# A nanobody against the LexA DNA-binding domain

A methionine near the end of a helix gave this site a greasy patch on an otherwise highly charged face. The target was a Paenibacillus protein containing a LexA repressor DNA-binding domain, and the binder was a 114-residue nanobody.

Target sequence: MERLSRRQEEAFQAIKEYFRDNGYPPTSRELGDMMGIASSSTAHGYLERLEKKGYIKRTSSTPRGIKILKEVDYFGE

Starting nanobody: QVQLVESGGGLVQAGGSLRLSCAASGSISSYIRMGWYRQAPGKQRELVAAIYRSGLIKYADSVKGRFTLSRDNAKNTVYLQMNSLKPEDTAVYYCNVFRFGRYWGQGTQVTVSS

Predicted starting complex, target first:
């Protein structure tokens, strides 16, 4: 499994949690809101990295076109 | 780990109001999401309202316009103002925070009598 940076891991967990709460994945803007990132290009960069590392797949022609490919256990308790 | 202290539940007549509070250990500005879920008897736990790190707030459709979520970062607290309460709002309300795990409060009972 290719490792994620700390912030990339945060992004992946945010995508999964958003999906759990809403039944659909976040937009890149919504991901930025979750991570406290104002720049859409920066938020998009996280999606690109997650896709390259095999954690998600994106379909650019589909609204909210993120498919989660891996389950990773949360840290904590 | 994360400690959550909930308060503000109780019994109220339909049309009334309650304000729930959830105080978290540590800085709440670092959480990806904080919010409230509820679970009525015989039903699955459902999202009521959530606030994200940026300050963006999302509500369940059933509570939009009646409930208002807010946060006070200095006090590490989120508040749920519940107005125009209906009997179907009766449930145990759980505070939840998320970063590298989900952490739940003990739950506070909200009962809305007709």
């Amino acid at each position: 499994m290719e490792r994620l940076s700390r912030r990339q891991e945060e992004a992946f967990q945010a995508i999964k949690e958003y999906f759990r709460d809403n039944g659909y994945p976040p937009t890149s803007r919504e991901l930025g809101d979750m991570m406290g990132i104002a720049s859409s290009s920066t938020a998009h960069g996280y999606l690109e990295r997650l896709e390259k590392k095999g954690y998600i797949k994106r379909t650019s022609s589909t609204p909210r076109g993120i498919k989660i490919l891996k389950e990773v256990d949360y840290f904590g308790e | 780990q994360v400690q959550l202290v909930e308060s503000g539940g109780g019994l109220v007549q339909a049309g009334g109001s309650l304000r729930l509070s959830c105080a978290a250990s540590g800085s709440i500005s670092s959480y990806i999401r904080m919010g409230w879920y509820r679970q009525a008897p015989g039903k699955q736990r459902e999202l009521v309202a959530a606030i994200y790190r940026s300050g963006l707030i999302k509500y369940a459709d059933s509570v939009k316009g009646r409930f208002t979520l807010s946060r006070d970062n200095a006090k590490n607290t989120v508040y749920l103002q519940m107005n125009s309460l209906k009997p179907e709002d009766t449930a145990v309300y759980y505070c939840n925070v998320f970063r590298f795990g989900r952490y739940w409060g003990q739950g506070t009972q909200v009962t809305v009598s007709s």

That methionine was M34, and the site's acidic residues included E10, E17, D21 and D33. Numbering runs sequentially along each chain, without an antibody scheme. Nothing was assayed, so all structures and effects on binding are model predictions. Each variant was compared with the reference, the best design up to that point.

## 1. F98→Y

For the F98→Y variant, we'd expect weaker binding than the starting design's. In the binder's CDR3, F98 had rested against target Q13 and E17. With tyrosine, the complex could not be modelled reliably. The added hydroxyl may have lacked room or a partner, but there were no contacts to check.

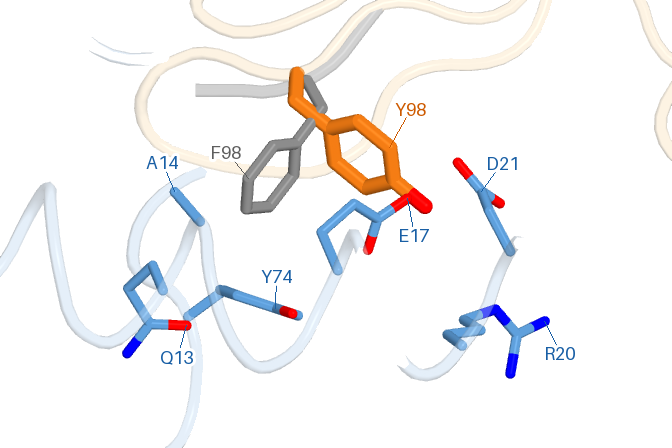
F98→Y laid onto the earlier design's pose near target Q13 and E17, with the old side chain gray, the new one orange and target residues blue. In every panel, a dashed line is a polar contact in that particular model; only those that persist from model to model count as bonds in the text.

## 2. I32→W

I32→W probably left the binder holding the target less tightly. The CDR1 isoleucine had sat among target E10, A14 and M34, whereas the tryptophan variant found no dependable placement. An indole may simply have been too bulky for that space.

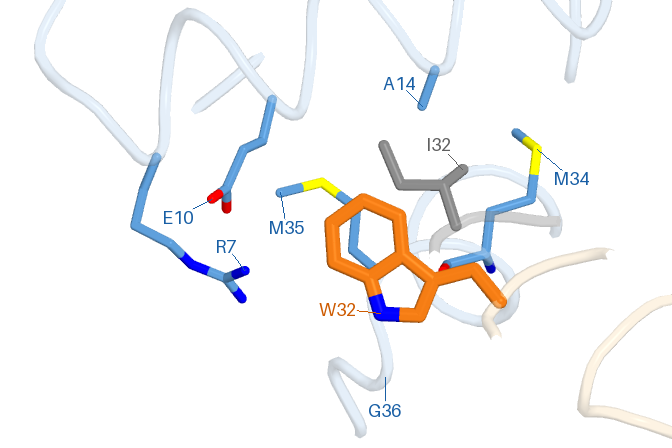
I32→W with target E10, A14, M34 and M35.

## 3. I32→L

The predicted change for I32→L was an increase in binding, and this became the reference. Leucine kept target E10 and M34, trading A14 for M35. Binder F98 picked up A14 and Y52 reached target D33, although R53 lost its hydrogen bond to the M35 backbone. Moving the branch one carbon outward plausibly suited the methionine patch without adding bulk.

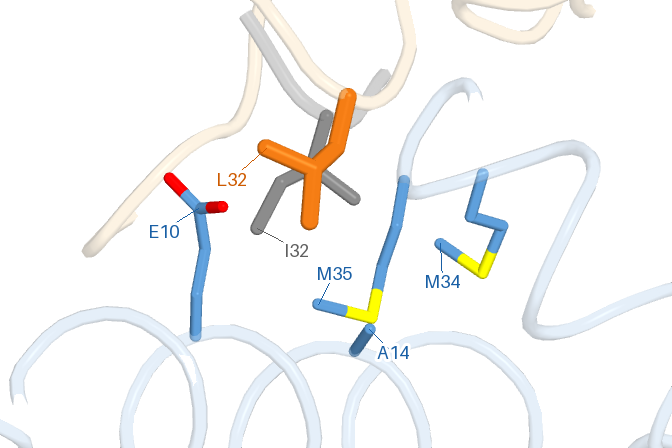
I32→L with target E10, A14, M34 and M35.

## 4. R33→K

The takeaway for R33→K was that predicted binding improved greatly, so it was carried forward. Both CDR1 side chains lay against target E17 and formed salt bridges with E17 and D21. Lysine's compact charged tip may have fitted the two carboxylates better, but the unchanged contacts did not explain the gain.

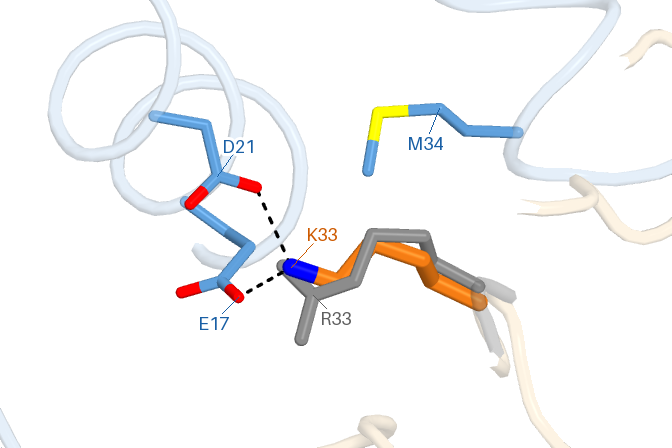
R33→K with target E17, D21 and M34.

## 5. L32→M

For the L32→M variant, we'd expect binding on par with the reference's. In the reference model, leucine's only steady partner was now target E10. Methionine touched E10, A14, M34 and M35, and binder F98 also reached M34. Its flexibility may have offset the wider contact, and leucine stayed.

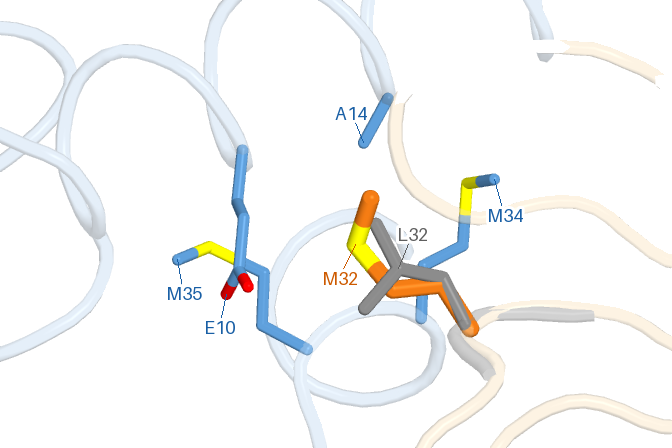
L32→M with target E10, A14, M34 and M35.

## 6. K58→R

K58→R probably left binding about as tight as before. At this CDR2 position, both residues hydrogen-bonded to target Y18 and N22. Either long donor apparently served, and lysine was retained.

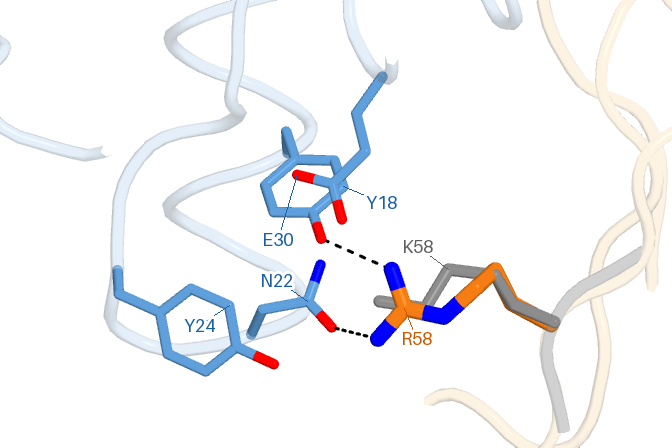
K58→R with target Y18, N22, Y24 and E30.

## 7. R99→D

The predicted change for R99→D was essentially none, and it was not adopted. The CDR3 arginine had formed a salt bridge with target E10 while sitting near the positive R6. Aspartate removed both interactions and put a negative charge beside E10. Meanwhile, binder R53 bridged to E10 and F100 reached target Q13, which may have compensated.

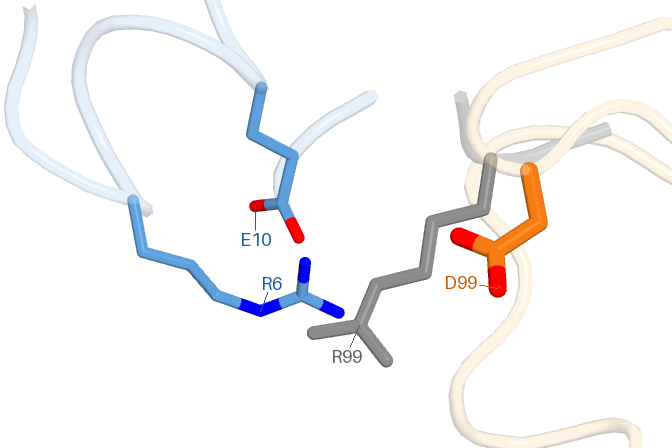
R99→D with target R6 and E10.

## 8. Y52→K and F100→K

The takeaway for Y52→K with F100→K was that predicted binding deteriorated sharply. Y52, in CDR2, had covered target Y18, D33 and M34, while F100, in CDR3, had lain along R6, E9 and E10. The variant gave no trustworthy arrangement of the complex. Nearby acids apparently could not make up for the lost aromatic surface, though neither mutation could be blamed individually.

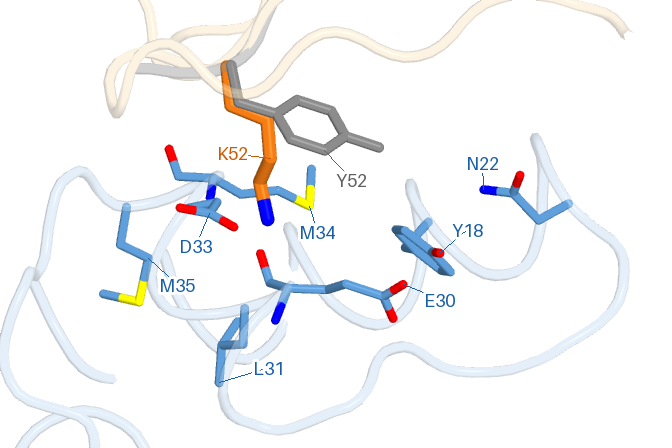
Y52→K laid onto the earlier design's pose near target Y18, D33 and M34.

## 9. K33→H

For the K33→H variant, we'd expect much weaker binding than the reference's. Binder K33 had bridged to target E17 and D21, and with histidine the model could not settle on a binding mode. Histidine is shorter than lysine or arginine and mostly uncharged at neutral pH, so it likely could not satisfy the acidic pair.

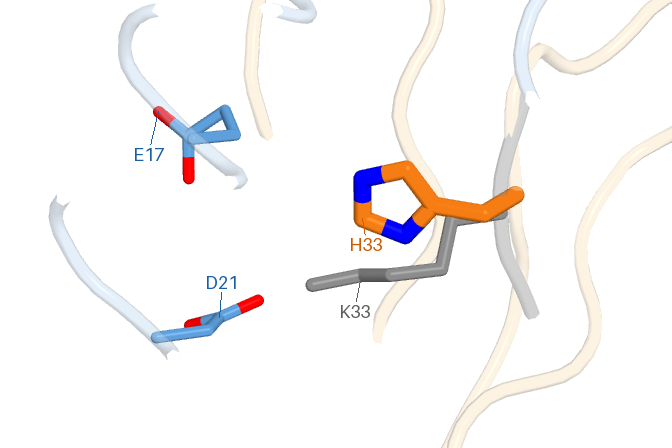
K33→H with target E17 and D21.

## 10. L56→R

L56→R probably left the binder holding on just about as tightly. Like the CDR2 leucine, arginine leaned on target D33. It added a salt bridge there, and binder R53 gained one with target E10, but the new charge also approached target R29. Attraction and repulsion may have cancelled, and leucine remained.

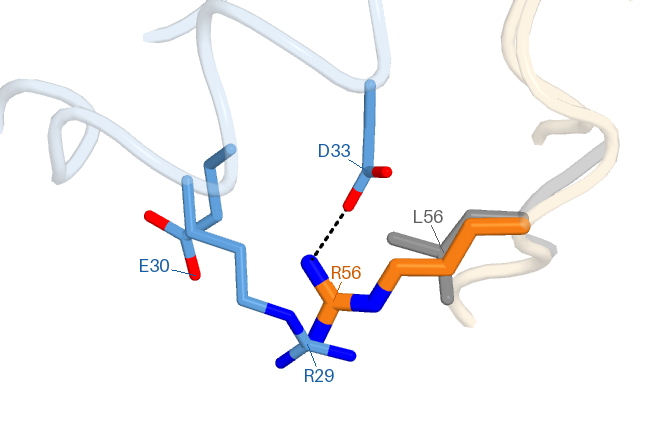
L56→R with target R29, E30 and D33.

## 11. F100→L and G101→S

The predicted change for F100→L with G101→S was an increase in binding, and both entered the reference. Phenylalanine had contacted target R6, E9 and E10, whereas leucine met E9, E10 and Q13. Binder L32 also regained target M35. Position 101 made no lasting contact as either residue. Leucine may have fitted the helix better, or serine may have steadied CDR3, but the two were never separated.

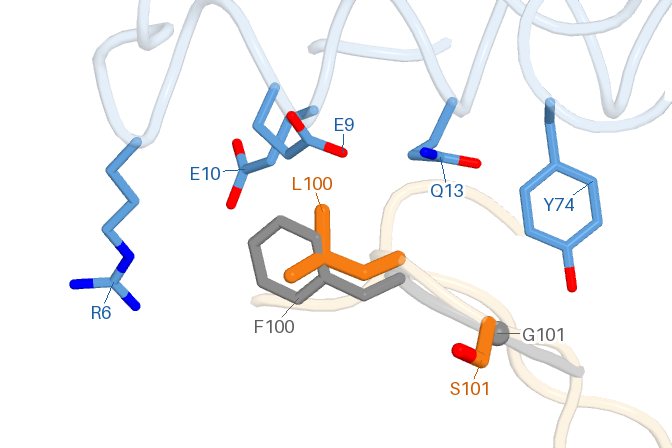
F100→L and G101→S with target R6, E9, E10 and Q13.

## 12. S54→Y and K58→Y

The takeaway for S54→Y with K58→Y was a steep fall in predicted binding. In CDR2, S54 had hydrogen-bonded to both the backbone and side chain of target D33, and K58 to Y18 and N22. No credible docking emerged for the variant. Two large rings may have crowded these polar contacts, though either mutation could have been responsible.

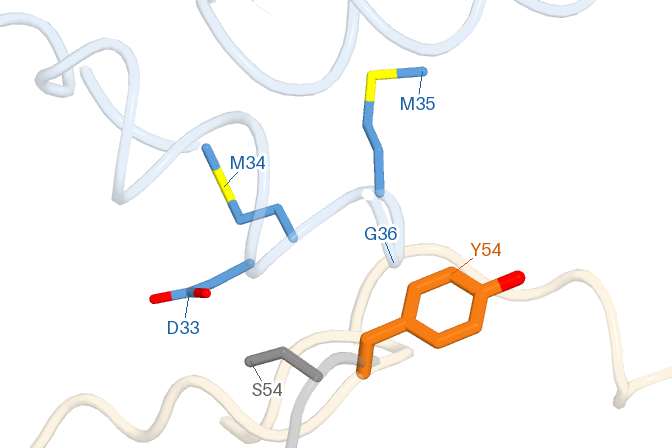
S54→Y with target D33, M34, M35 and G36.

## 13. K58→R

For K58→R, now on the updated reference, we'd again expect about equal binding. Arginine kept the hydrogen bond to target N22 but dropped the one to Y18, and binder Y52 also lost touch with Y18. Those Y18 contacts seemed dispensable here, and lysine stayed.

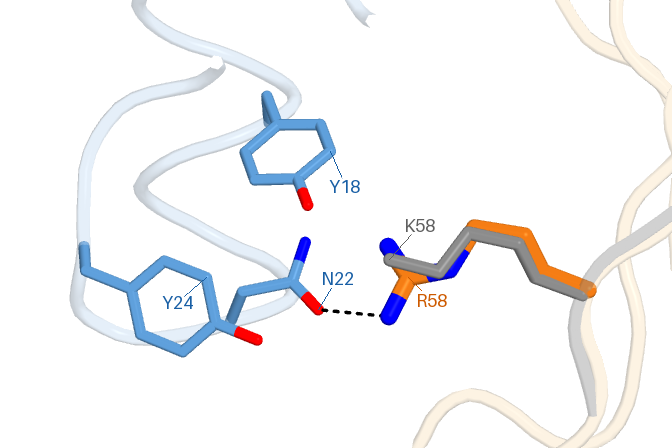
K58→R with target Y18, N22 and Y24.

## 14. R53→I and S54→G

R53→I with S54→G probably left binding far looser. Both CDR2 residues had hydrogen-bonded to the backbone of target D33, with S54 also engaging its side chain and R53 lying over M35 and G36. Isoleucine kept only M35, and glycine made a backbone bond to M34 instead. Binder L32 lost both methionines and Y52 lost target Y18. The pair seemingly shifted the loop, outweighing any relief from removing the charge near target R7.

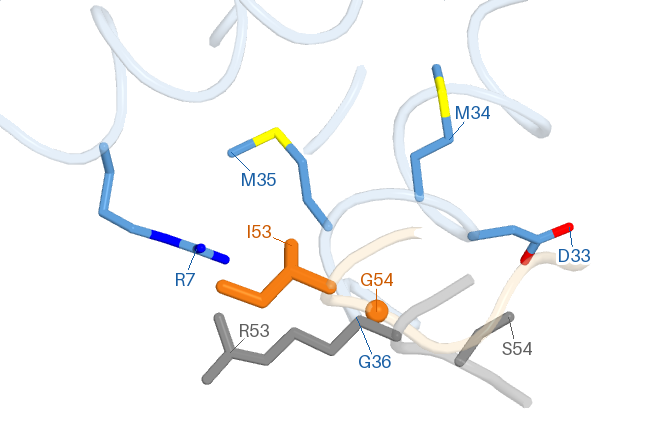
R53→I and S54→G with target R7, D33, M34, M35 and G36.

## 15. Y52→G

The predicted change for Y52→G was a large decrease in binding. Tyrosine had spanned target Y18, D33 and M34, while glycine only grazed the last two. Binder K58 switched its hydrogen bond from target Y18 to Y24 and settled against N22. Removing the ring likely left a gap that this rearrangement could not fill.

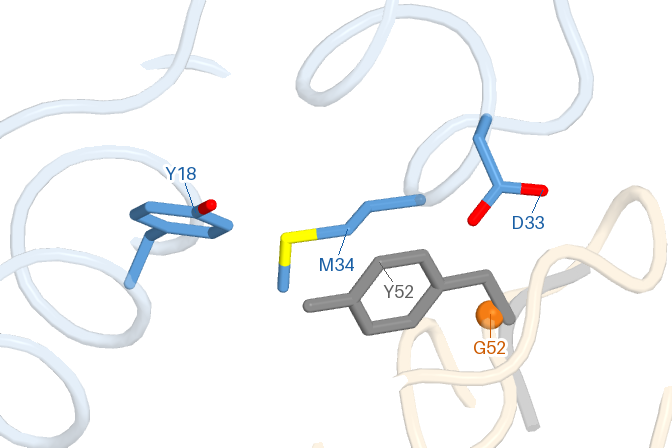
Y52→G with target Y18, D33 and M34.

## 16. R102→I

The takeaway for R102→I was that predicted binding worsened greatly. Isoleucine preserved the CDR3 arginine's close contact with target E17 and R20, but lost its salt bridges to E17 and D21. Those bridges appeared to be worth much more than the repulsion from R20 cost.

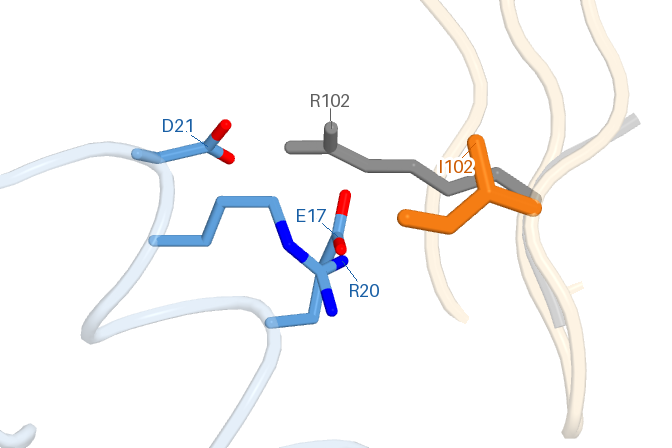
R102→I with target E17, R20 and D21.

## What this target wants

The best design was variant 11, carrying I32→L, R33→K, F100→L and G101→S. It was predicted to bind far better than the starting nanobody, with a confidently modelled interface.

Final sequence: QVQLVESGGGLVQAGGSLRLSCAASGSISSYLKMGWYRQAPGKQRELVAAIYRSGLIKYADSVKGRFTLSRDNAKNTVYLQMNSLKPEDTAVYYCNVFRLSRYWGQGTQVTVSS

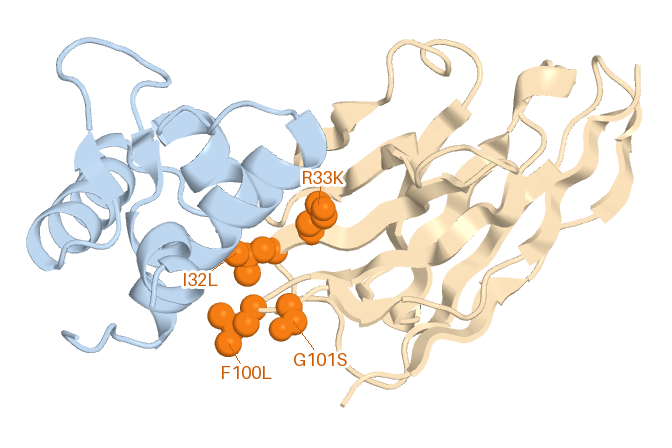
The final complex, with the target pale blue, the binder pale orange and side chains that differ from the start as orange spheres.

The predictions favored long, positive side chains facing target E17 and D21: lysine at binder position 33 and arginine at 102. Framework Y37 also hydrogen-bonded to that pair, though it was never varied. Around target M34, they favored leucine or methionine at binder 32 and the ring of Y52, with R53 and S54 kept together to hold the helix end at D33. Along the target's first helix, they favored binder F98, plus L100 paired with S101.

Binder positions 56, 58 and 99 were more forgiving, accepting arginine, arginine and aspartate respectively with little predicted change, so an extra salt bridge was no promise of a gain. The predictions argued against tryptophan at 32, a hydroxyl on the ring at 98, stripping the side chain from 52, and giving up the positive charge at 33 or 102.